Antibody Fv design against a WGR domain-containing protein

The target is a WGR domain-containing protein from Altericroceibacterium spongiae, possibly a single domain of it.

Target sequence: MEELQIYWRAEDPARNIARAYHLSVSHDLFGWICVETRWGRIGCTGQSQRRAFPEEQEARRYIRSIMRKRATAPARIGTAYRIVEGSENQINI

Starting Fv, numbered sequentially along each chain: VH: QVQLVQSGGEVKKPGASVKVSCKASGYTFTNDLISWVRQAPGQGLEWMGWILQSYSETKYAQKVQGRVSMTIDTHTSTANMELRSLRSDDTAVYYCAKSNYYDFFSGKKENRDVWGQGTTVTVSS VL: DVVMTQSPLSLPVTLGQPASISCRSSQSFNDKEAKSQLSWFQQRPGQSPRRLIYKLSKRDSGVPDRFSGSGSGTDFTLKISRVEAEDVGVYYCMQLMYGRSTFGGGTKVEIK

Computed backbone of the complex, before any changes:
């Protein structure tokens, strides 16, 4: 599985929404696939978490769940996340 | 300058437990995956497992499963590995290491792996 | 259990000459996961280990391009195109398979 980065932003000044979300895929020292997510207000440190997977199929399933949560943001926060760097096509399948 | 500094060497009797600490210097643990590797005298490297700071998730090598516990204390930026029911073949140098990863907020990737200096544990009767 | 067998155990080399280290796995990769999780580590005398190669052939940041990894199935090779004095040490292959990481026994590289 290729290493990659995807950055999203959700912005609505009228509602004081300024959120960033970042997904990264890397490998640990011993070959484990690490999926890190980081989120918070634009310009702030925010929060993060990381998961590690021994196999590509498990990592892809987790990544797809993250992408679904970004896609449902309009119903949850009233503002869509847009990709500002990277591509969802990098995750294909 | 990022470093991992380990606790000092220890001598133990069979059946005892040992706790090796691994403290971050020059930064604080933020969502790190800390791996543990040991090396018996004159022997090769042996992977023991890892602990991921998120959710305190662990994975242990089969050979030490049930005898090992790994933890991270975020306040002190210290990882700990405890090995119980020690045997003579647990005599080794124990290393902690952190993996390369992309630094999201700085935009810089870590240039290389970081290893502790090693902690010698001697188990003798 | 996966067993990783390295050869040779000791490799005396002449400065500036190539060196080749072999690693064989007791089990092969699944065809659906064609990319290898094989890595190579270096341990210089008196030092902690350092990763050189991951995912079969990818060099870590800061690793000289004289190091290259290759292989398929159960047979893997680390090559040093032109050995330098700083390359003295023990080299280990490592494979992640079935959620376990397993090192080979090591190959000691020495300058003769």
């Amino acid at each position: 599985m290729e290493e990659l980065q995807i950055y999203w932003r959700a912005e609505d000044p009228a509602r004081n929404i300024a959120r960033a979300y970042h997904l990264s895929v890397s490998h640990d020292l011993f070959g484990w696939i690490c999926v890190e997510t980081r989120w918070g207000r634009i310009g702030c440190t925010g929060q993060s978490q990381r998961r590690a997977f021994p196999e590509e199929q498990e990592a892809r399933r987790y990544i797809r769940s993250i992408m679904r949560k970004r896609a449902t943001a309009p119903a949850r926060i009233g503002t869509a996340y847009r990709i500002v760097e990277g591509s969802e096509n990098q995750i294909n399948i | 300058q990022v470093q991992l500094v380990q606790s000092g060497g220890e001598v133990k009797k069979p059946g005892a437990s040992v706790k090796v600490s691994c403290k971050a210097s020059g930064y604080t643990f933020t969502n790190d995956l800390i791996s543990w590797v040991r090396q018996a005298p004159g022997q090769g490297l042996e992977w023991m497992g890892w602990i991921l700071q998120s959710y305190s998730e662990t994975k242990y090598a089969q050979k030490v499963q049930g005898r090992v516990s790994m933890t991270i204390d975020t306040h002190t930026s210290t990882a700990n590995m405890e090995l119980r029911s020690l045997r003579s073949d647990d005599t080794a140098v124990y290393y902690c290491a952190k993996s390369n990863y992309y630094d999201f907020f700085s935009g810089k990737k870590e240039n290389r792996d970081v290893w502790g200096q090693g902690t010698t544990v001697t188990v003798s009767s | 259990d996966v067993v990783m067998t390295q050869s040779p155990l000791s490799l005396p080399v002449t400065l500036g000459q190539p060196a080749s280290i072999s690693c064989r796995s007791s089990q092969s990769f699944n065809d659906k996961e064609a990319k290898s999780q094989l890595s190579w580590f270096q341990q210089r005398p008196g030092q902690s280990p350092r990763r050189l190669i991951y995912k079969l052939s990818k060099r870590d940041s800061g690793v000289p391009d004289r190091f290259s990894g290759s292989g398929s199935g159960t047979d893997f090779t680390l090559k040093i195109s032109r050995v330098e004095a700083e390359d003295v040490g023990v080299y280990y292959c490592m494979q992640l398979m079935y959620g376990r990481s397993t090192f080979g026994g090591g190959t000691k590289v020495e300058i003769k």

All structures and binding outcomes here are computed predictions, and none has been checked by experiment.

The first candidate, heavy-chain G107K, is predicted to be advantageous. Gly107 in CDR-H3 has no steady contact with the target, whereas lysine lies against target Tyr7 and forms a salt bridge with target Glu85. Its long aliphatic stem and charged tip suit an aromatic ring with an acid nearby, which probably explains the gain. Heavy-chain Ser99 and Phe104 also pick up hydrogen bonds. This candidate becomes the incumbent.

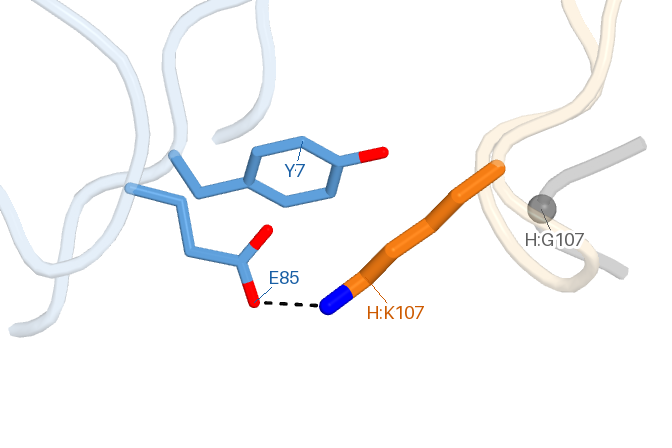
Heavy-chain G107K with target Tyr7 and Glu85, showing the old side chain in gray, the new one in orange and target residues in blue. In every panel, a dashed line is a polar contact in that particular model; the text follows the consensus of the predictions, so the two can differ.

Heavy-chain N31H, L52I and Y102G together are inferior by the score. In CDR-H1, His31 keeps hydrogen bonds to target Ser48 and Arg50 but loses Asn31's hold on the Ser48 backbone and on Gln49. In CDR-H2, Ile52 preserves the packing on target Arg50 and Arg51 and adds Ala52. Glycine at 102 gives up the tyrosine's contacts with target Gln5 and Ser24 and its hydrogen bond to Tyr7. Removing that ring is a plausible cause, though the mutations are not separated.

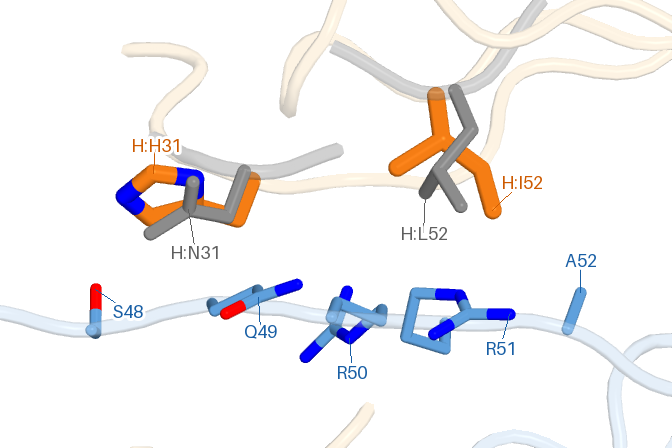
Heavy-chain N31H and L52I with target Ser48, Gln49, Arg50, Arg51 and Ala52.

Pairing heavy-chain S35Q with Y101R is predicted to be advantageous. Ser35 in CDR-H1 touches only target Phe30, while the longer glutamine also reaches Leu29 and hydrogen-bonds to Asp28. In CDR-H3, Arg101 keeps the tyrosine's packing on target Arg50 and adds a salt bridge to Glu36, although it sits near the like charges of Arg38 and Arg50. Each mutation supplies a polar partner for a target acid, so either could be responsible. Both join the incumbent.

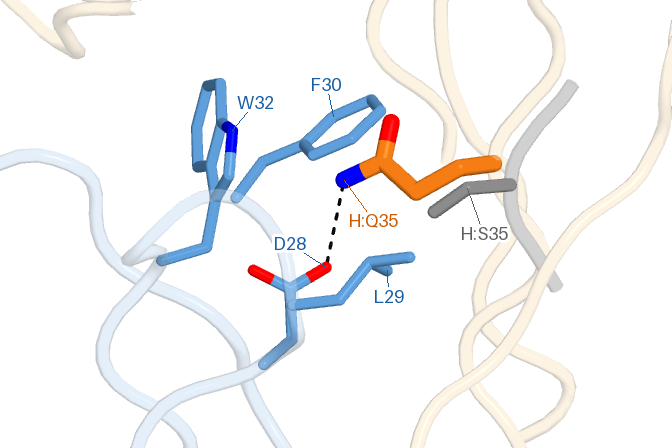
Heavy-chain S35Q with target Asp28, Leu29, Phe30 and Trp32.

The combination of heavy-chain N31R and E57W is predicted to be severely damaging. Arg31 abandons the asparagine's hydrogen bonds to target Ser48 and Arg50, and although it touches Glu36, it brings another positive charge close to Arg38. In CDR-H2, tryptophan replaces Glu57's salt bridge to target Arg51 with only glancing contact. Both changes make the binder more positive opposite an arginine-rich surface, a likely source of the loss.

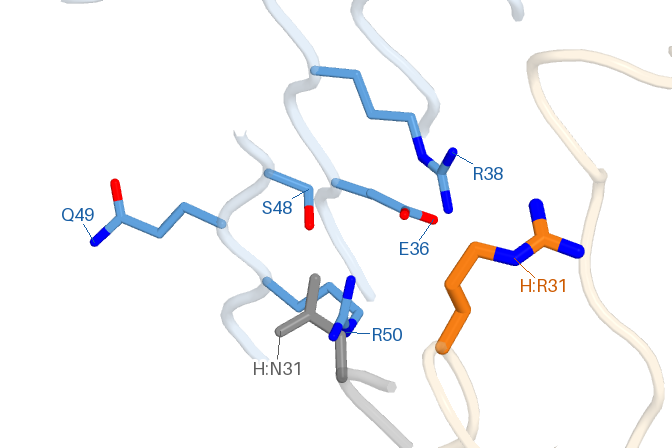
Heavy-chain N31R with target Glu36, Arg38, Ser48, Gln49 and Arg50.

Heavy-chain E57M on its own is inferior by the score. The salt bridge to target Arg51 disappears, and methionine finds no steady contact in exchange. Together with the tryptophan result, this suggests that the position benefits from a negative charge that hydrophobic bulk cannot replace.

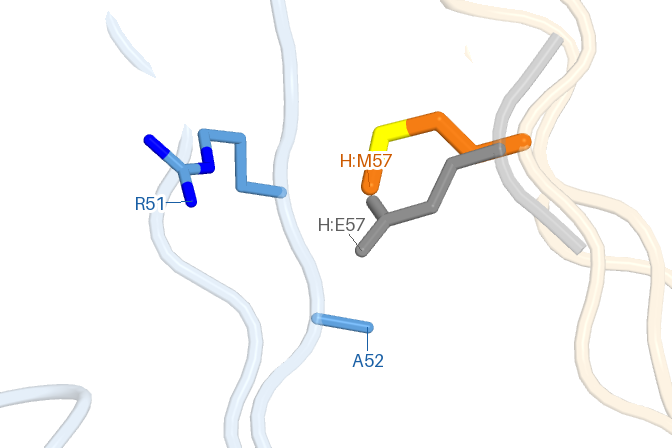
Heavy-chain E57M with target Arg51 and Ala52.

Taken alone, heavy-chain L52I is predicted to be tolerated, scoring about level with the incumbent, which keeps its leucine. Isoleucine again packs on target Arg50 and Arg51 and reaches Ala52, so either aliphatic shape seems adequate. Although the background has since changed, this points to N31H or Y102G as the trouble in the earlier combination.

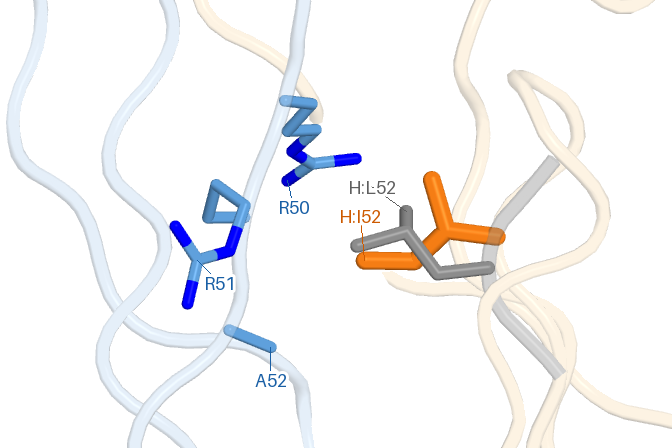
Heavy-chain L52I with target Arg50, Arg51 and Ala52.

A candidate carrying heavy-chain D32Q and light-chain S39F and L96D is far inferior by the score. Heavy-chain position 32 only grazes target Arg50 with either residue. Light-chain Phe39 in CDR-L1 makes new contacts with target Phe30 and Gly31, but Asp96 in CDR-L3 loses the leucine's packing on Gly31 and Trp32 and lies against Phe30. Heavy-chain Trp47 also loses target Trp32. Placing a carboxylate in this hydrophobic cluster is probably costly, though crowding by the new phenylalanine could contribute.

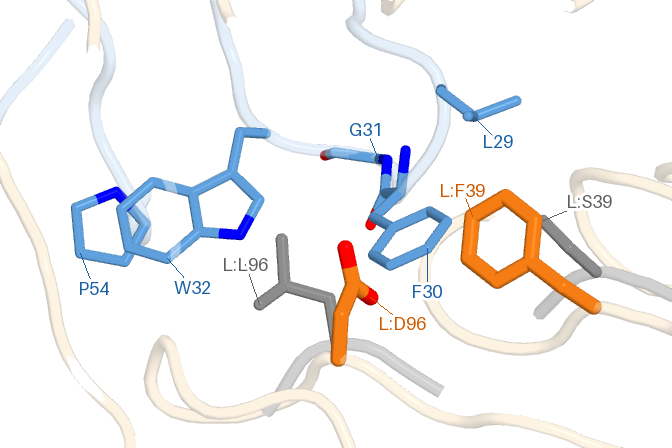
Light-chain L96D and S39F with target Leu29, Phe30, Gly31, Trp32 and Pro54.

Heavy-chain F104Y with light-chain E33Y and D60A is superior by the score. Tyr104 in CDR-H3 keeps the phenylalanine's packing on target Tyr7, His22 and Arg38 while dropping Leu23, Ser24 and Glu36. Light-chain Tyr33 in CDR-L1 just brushes target Glu55, and position 60 in CDR-L2 has no steady contact before or after. Nearby in CDR-H3, Ser99 regains a hydrogen bond to the target Leu29 backbone and Phe105 touches Thr45, but other contacts are lost. The contacts do not clearly explain the gain, and all three mutations are carried forward as a set.

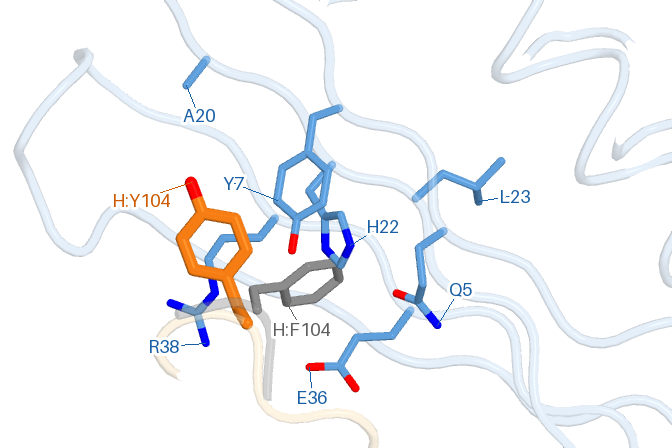
Heavy-chain F104Y with target Gln5, Tyr7, Ala20, His22, Leu23, Glu36 and Arg38.

Light-chain Y98H is predicted to be tolerated, with no real change, and is not adopted. Both rings at this CDR-L3 position make only marginal contact with target Glu55, so there appears to be little to gain or lose.

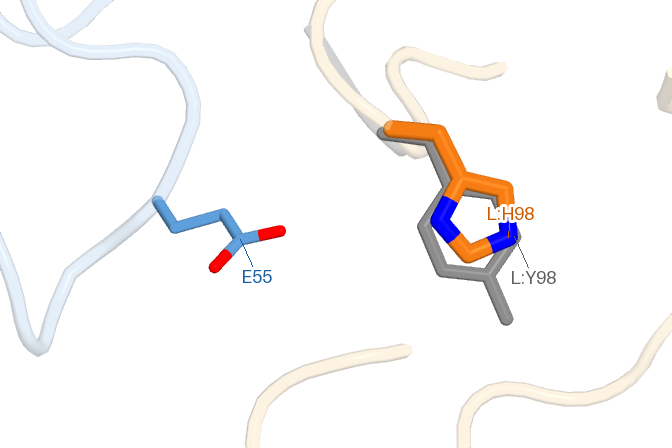
Light-chain Y98H with target Glu55.

Heavy-chain Y55Q comes out about even by the score. Tyr55 in CDR-H2 rests against target Gln49, and glutamine hydrogen-bonds to that same residue. The exchange of packing for a polar contact seems roughly balanced, and the incumbent retains tyrosine.

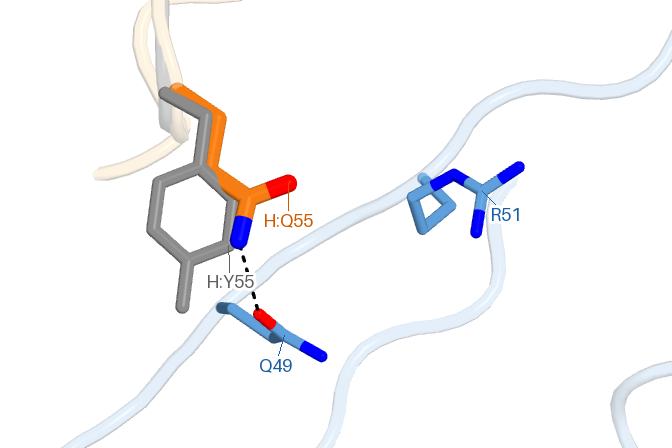
Heavy-chain Y55Q with target Gln49 and Arg51.

Combining heavy-chain L52D and K107R is predicted to be damaging. Arg107 reproduces the lysine's contacts with target Tyr7 and Glu85. Asp52, however, loses the leucine's packing on target Arg50 and Arg51 and forms no salt bridge with either. Heavy-chain Asn31 loses its hydrogen bonds to target Glu36, Ser48 and Arg50, and a new bridge from heavy-chain Asp32 to Arg50 does not rescue the candidate. L52D is the likelier cause, since position 52 appears to need nonpolar contact even between arginines.

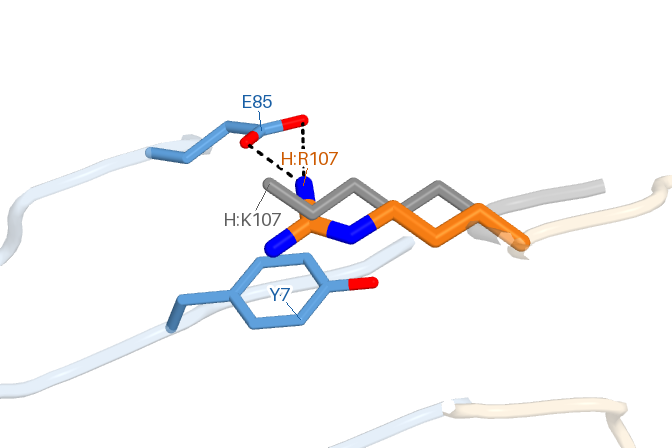
Heavy-chain K107R with target Tyr7 and Glu85.

With heavy-chain Q35S and R101Q, the candidate is far inferior by the score. Returning to serine removes the hydrogen bond to target Asp28 and the contact with Leu29. Gln101 loses the salt bridge to target Glu36 and scarcely reaches Arg50. Relief from the neighboring positive charges evidently does not compensate. This supports the value of Gln35 and Arg101 as a pair, still without showing which matters more.

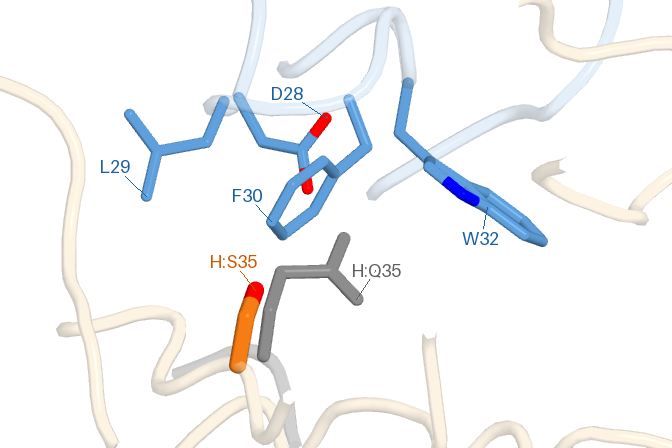
Heavy-chain Q35S with target Asp28, Leu29, Phe30 and Trp32.

Heavy-chain W50I, K98L and Y102H are jointly predicted to be damaging. Ile50 in CDR-H2 still meets target Trp32 but no longer reaches Ala52, and position 98 in CDR-H3 remains at the fringe of target Leu29. His102 has no steady contact, where tyrosine packs on target Gln5 and His22 and hydrogen-bonds to Tyr7. Histidine may be too short to do that job. Both replacements of Tyr102 lose these kinds of contact, though neither is tested alone.

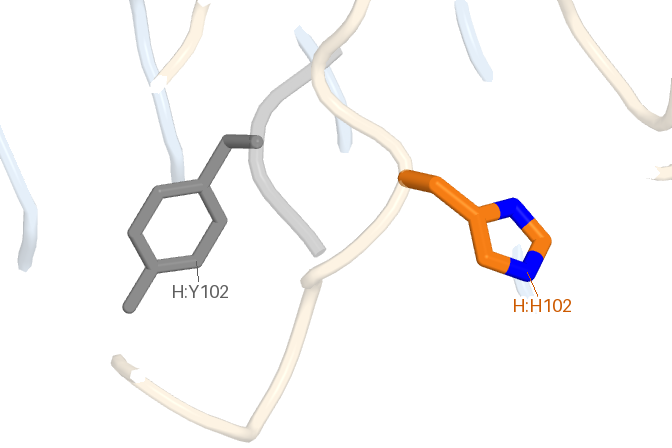
Heavy-chain Y102H, with the old binder laid onto the new pose and no target residue near enough to draw.

The single mutation heavy-chain Y104D is inferior by the score. Aspartate keeps none of the ring's packing on target Tyr7, His22 and Arg38, and does not pair with the arginine. Heavy-chain Phe105 also loses target Arg38 and Thr45, and Lys107 loses its contact with Tyr7. The aromatic residue therefore seems to hold this whole stretch of CDR-H3 against the target's strands.

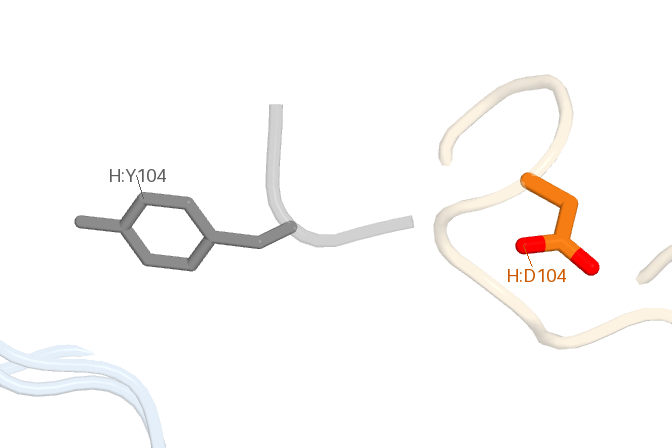
Heavy-chain Y104D, with the old binder laid onto the new pose and no target residue within drawing range.

Heavy-chain A97Y, Y104V and D113Q together are predicted to be severely damaging. No reliable binding arrangement emerges, so the new contacts cannot be read. In the incumbent, Ala97 lies at the edge of target Leu29, Asp113 packs against it, and Tyr104 covers Tyr7, His22 and Arg38. Losing the ring at 104 while adding bulk near Leu29 could disturb both the tip and the base of CDR-H3, but that remains conjecture.

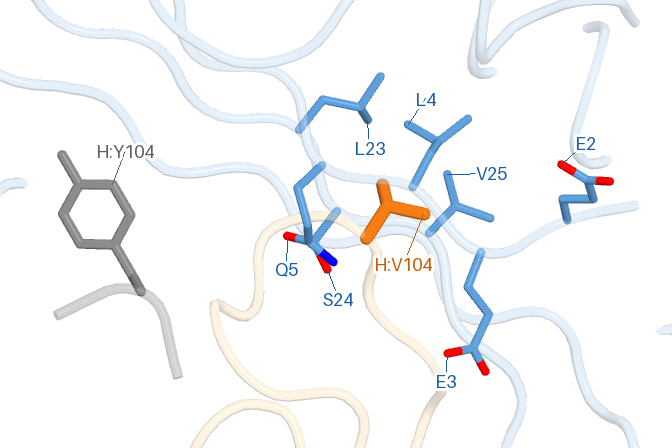
Heavy-chain Y104V, with the variant laid onto the earlier design's pose beside target Glu2, Glu3, Leu4, Gln5, Leu23, Ser24 and Val25.

The heavy-chain pair Y104T and D113T is inferior by the score. Thr113 maintains the contact with target Leu29, but Thr104 only skims target Gln5 and Tyr7. Heavy-chain Tyr102 also loses its hydrogen bond to Tyr7 and its packing on His22. As with aspartate, a small residue at 104 appears to loosen its neighbors, although D113T may share the blame.

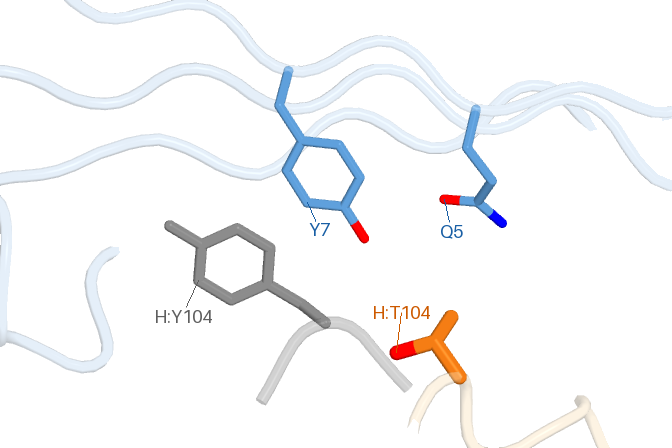
Heavy-chain Y104T, with the old binder laid onto the new pose beside target Gln5 and Tyr7.

Heavy-chain D113G with light-chain S101Y is predicted to be highly damaging. The complex cannot be modelled with confidence. In the incumbent, heavy-chain Asp113 touches target Leu29, and light-chain Ser101 in CDR-L3 hydrogen-bonds to target Trp32. Glycine might loosen the base of CDR-H3, or tyrosine might be too large for the space beside Trp32, and this candidate cannot distinguish the two.

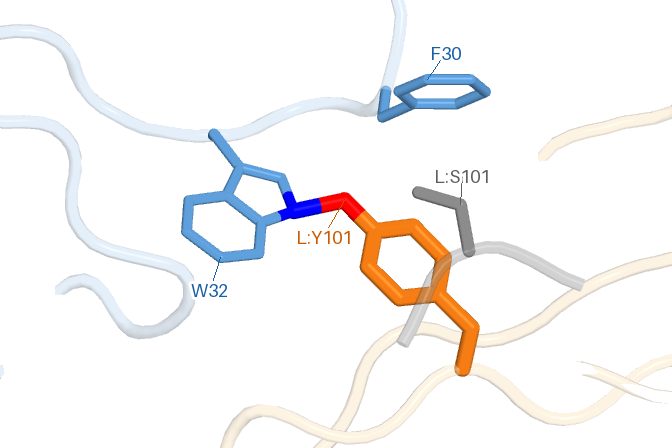
Light-chain S101Y with target Phe30 and Trp32.

Light-chain S101I is predicted to be tolerated, leaving the score about the same and the incumbent in place. Isoleucine trades the hydrogen bond to target Trp32 for packing on Phe30 and Trp32. That bond thus seems replaceable, and the site accepts a moderately sized hydrophobic side chain.

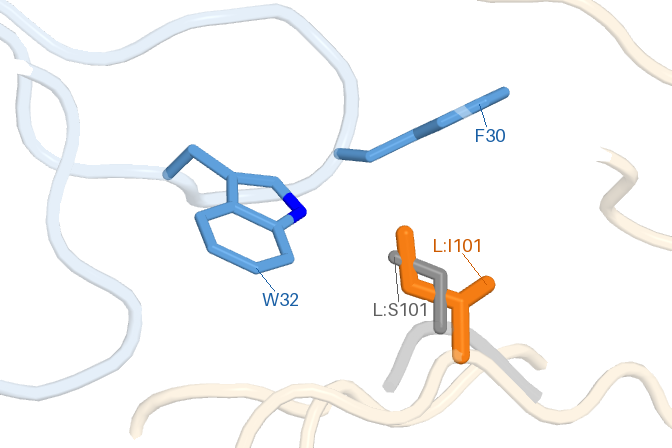
Light-chain S101I with target Phe30 and Trp32.

The best design overall carries heavy-chain S35Q, Y101R, F104Y and G107K with light-chain E33Y and D60A. It is far superior to the start by the score, and its interface is predicted with confidence.

Final Fv: VH: QVQLVQSGGEVKKPGASVKVSCKASGYTFTNDLIQWVRQAPGQGLEWMGWILQSYSETKYAQKVQGRVSMTIDTHTSTANMELRSLRSDDTAVYYCAKSNRYDYFSKKKENRDVWGQGTTVTVSS VL: DVVMTQSPLSLPVTLGQPASISCRSSQSFNDKYAKSQLSWFQQRPGQSPRRLIYKLSKRASGVPDRFSGSGSGTDFTLKISRVEAEDVGVYYCMQLMYGRSTFGGGTKVEIK

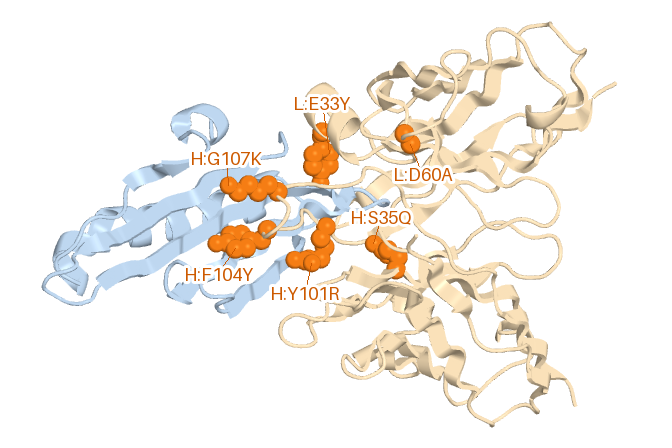
The final complex, with the target in pale blue, the binder in pale orange and side chains that differ from the start as orange spheres.

The predictions favor a binder that surrounds the target's Leu29–Phe30 loop and neighboring Trp32 with hydrophobic side chains. Here these include heavy-chain Val37, Trp47, Trp50 and Trp115 and light-chain Phe41, Met94, Leu96 and Phe103. On the strands bearing target Tyr7, His22 and Arg38, they favor an aromatic residue at heavy-chain 104, supported by Tyr102 and Phe105. Against target Arg50 and Arg51, leucine or isoleucine at heavy-chain 52 serves equally well.

Around that packing, the predictions favor polar residues that reach a specific partner. The clearest case is a long basic side chain at heavy-chain 107 for target Glu85. Heavy-chain Gln35 for target Asp28 and Arg101 for Glu36 are supported together, and Asn31 is worth keeping for its hydrogen bonds around Ser48 and Arg50. Heavy-chain Glu57 is preferred to methionine, although its bridge to target Arg51 is not among the final model's contacts. Heavy-chain 55 and light-chain 98 and 101 allow some variation.

The predictions argue against small residues at heavy-chain 104. With less certainty, because the mutations come in combinations, they also disfavor aspartate at heavy-chain 52 or light-chain 96, arginine at heavy-chain 31, shortening heavy-chain Tyr102 and replacing heavy-chain Asp113.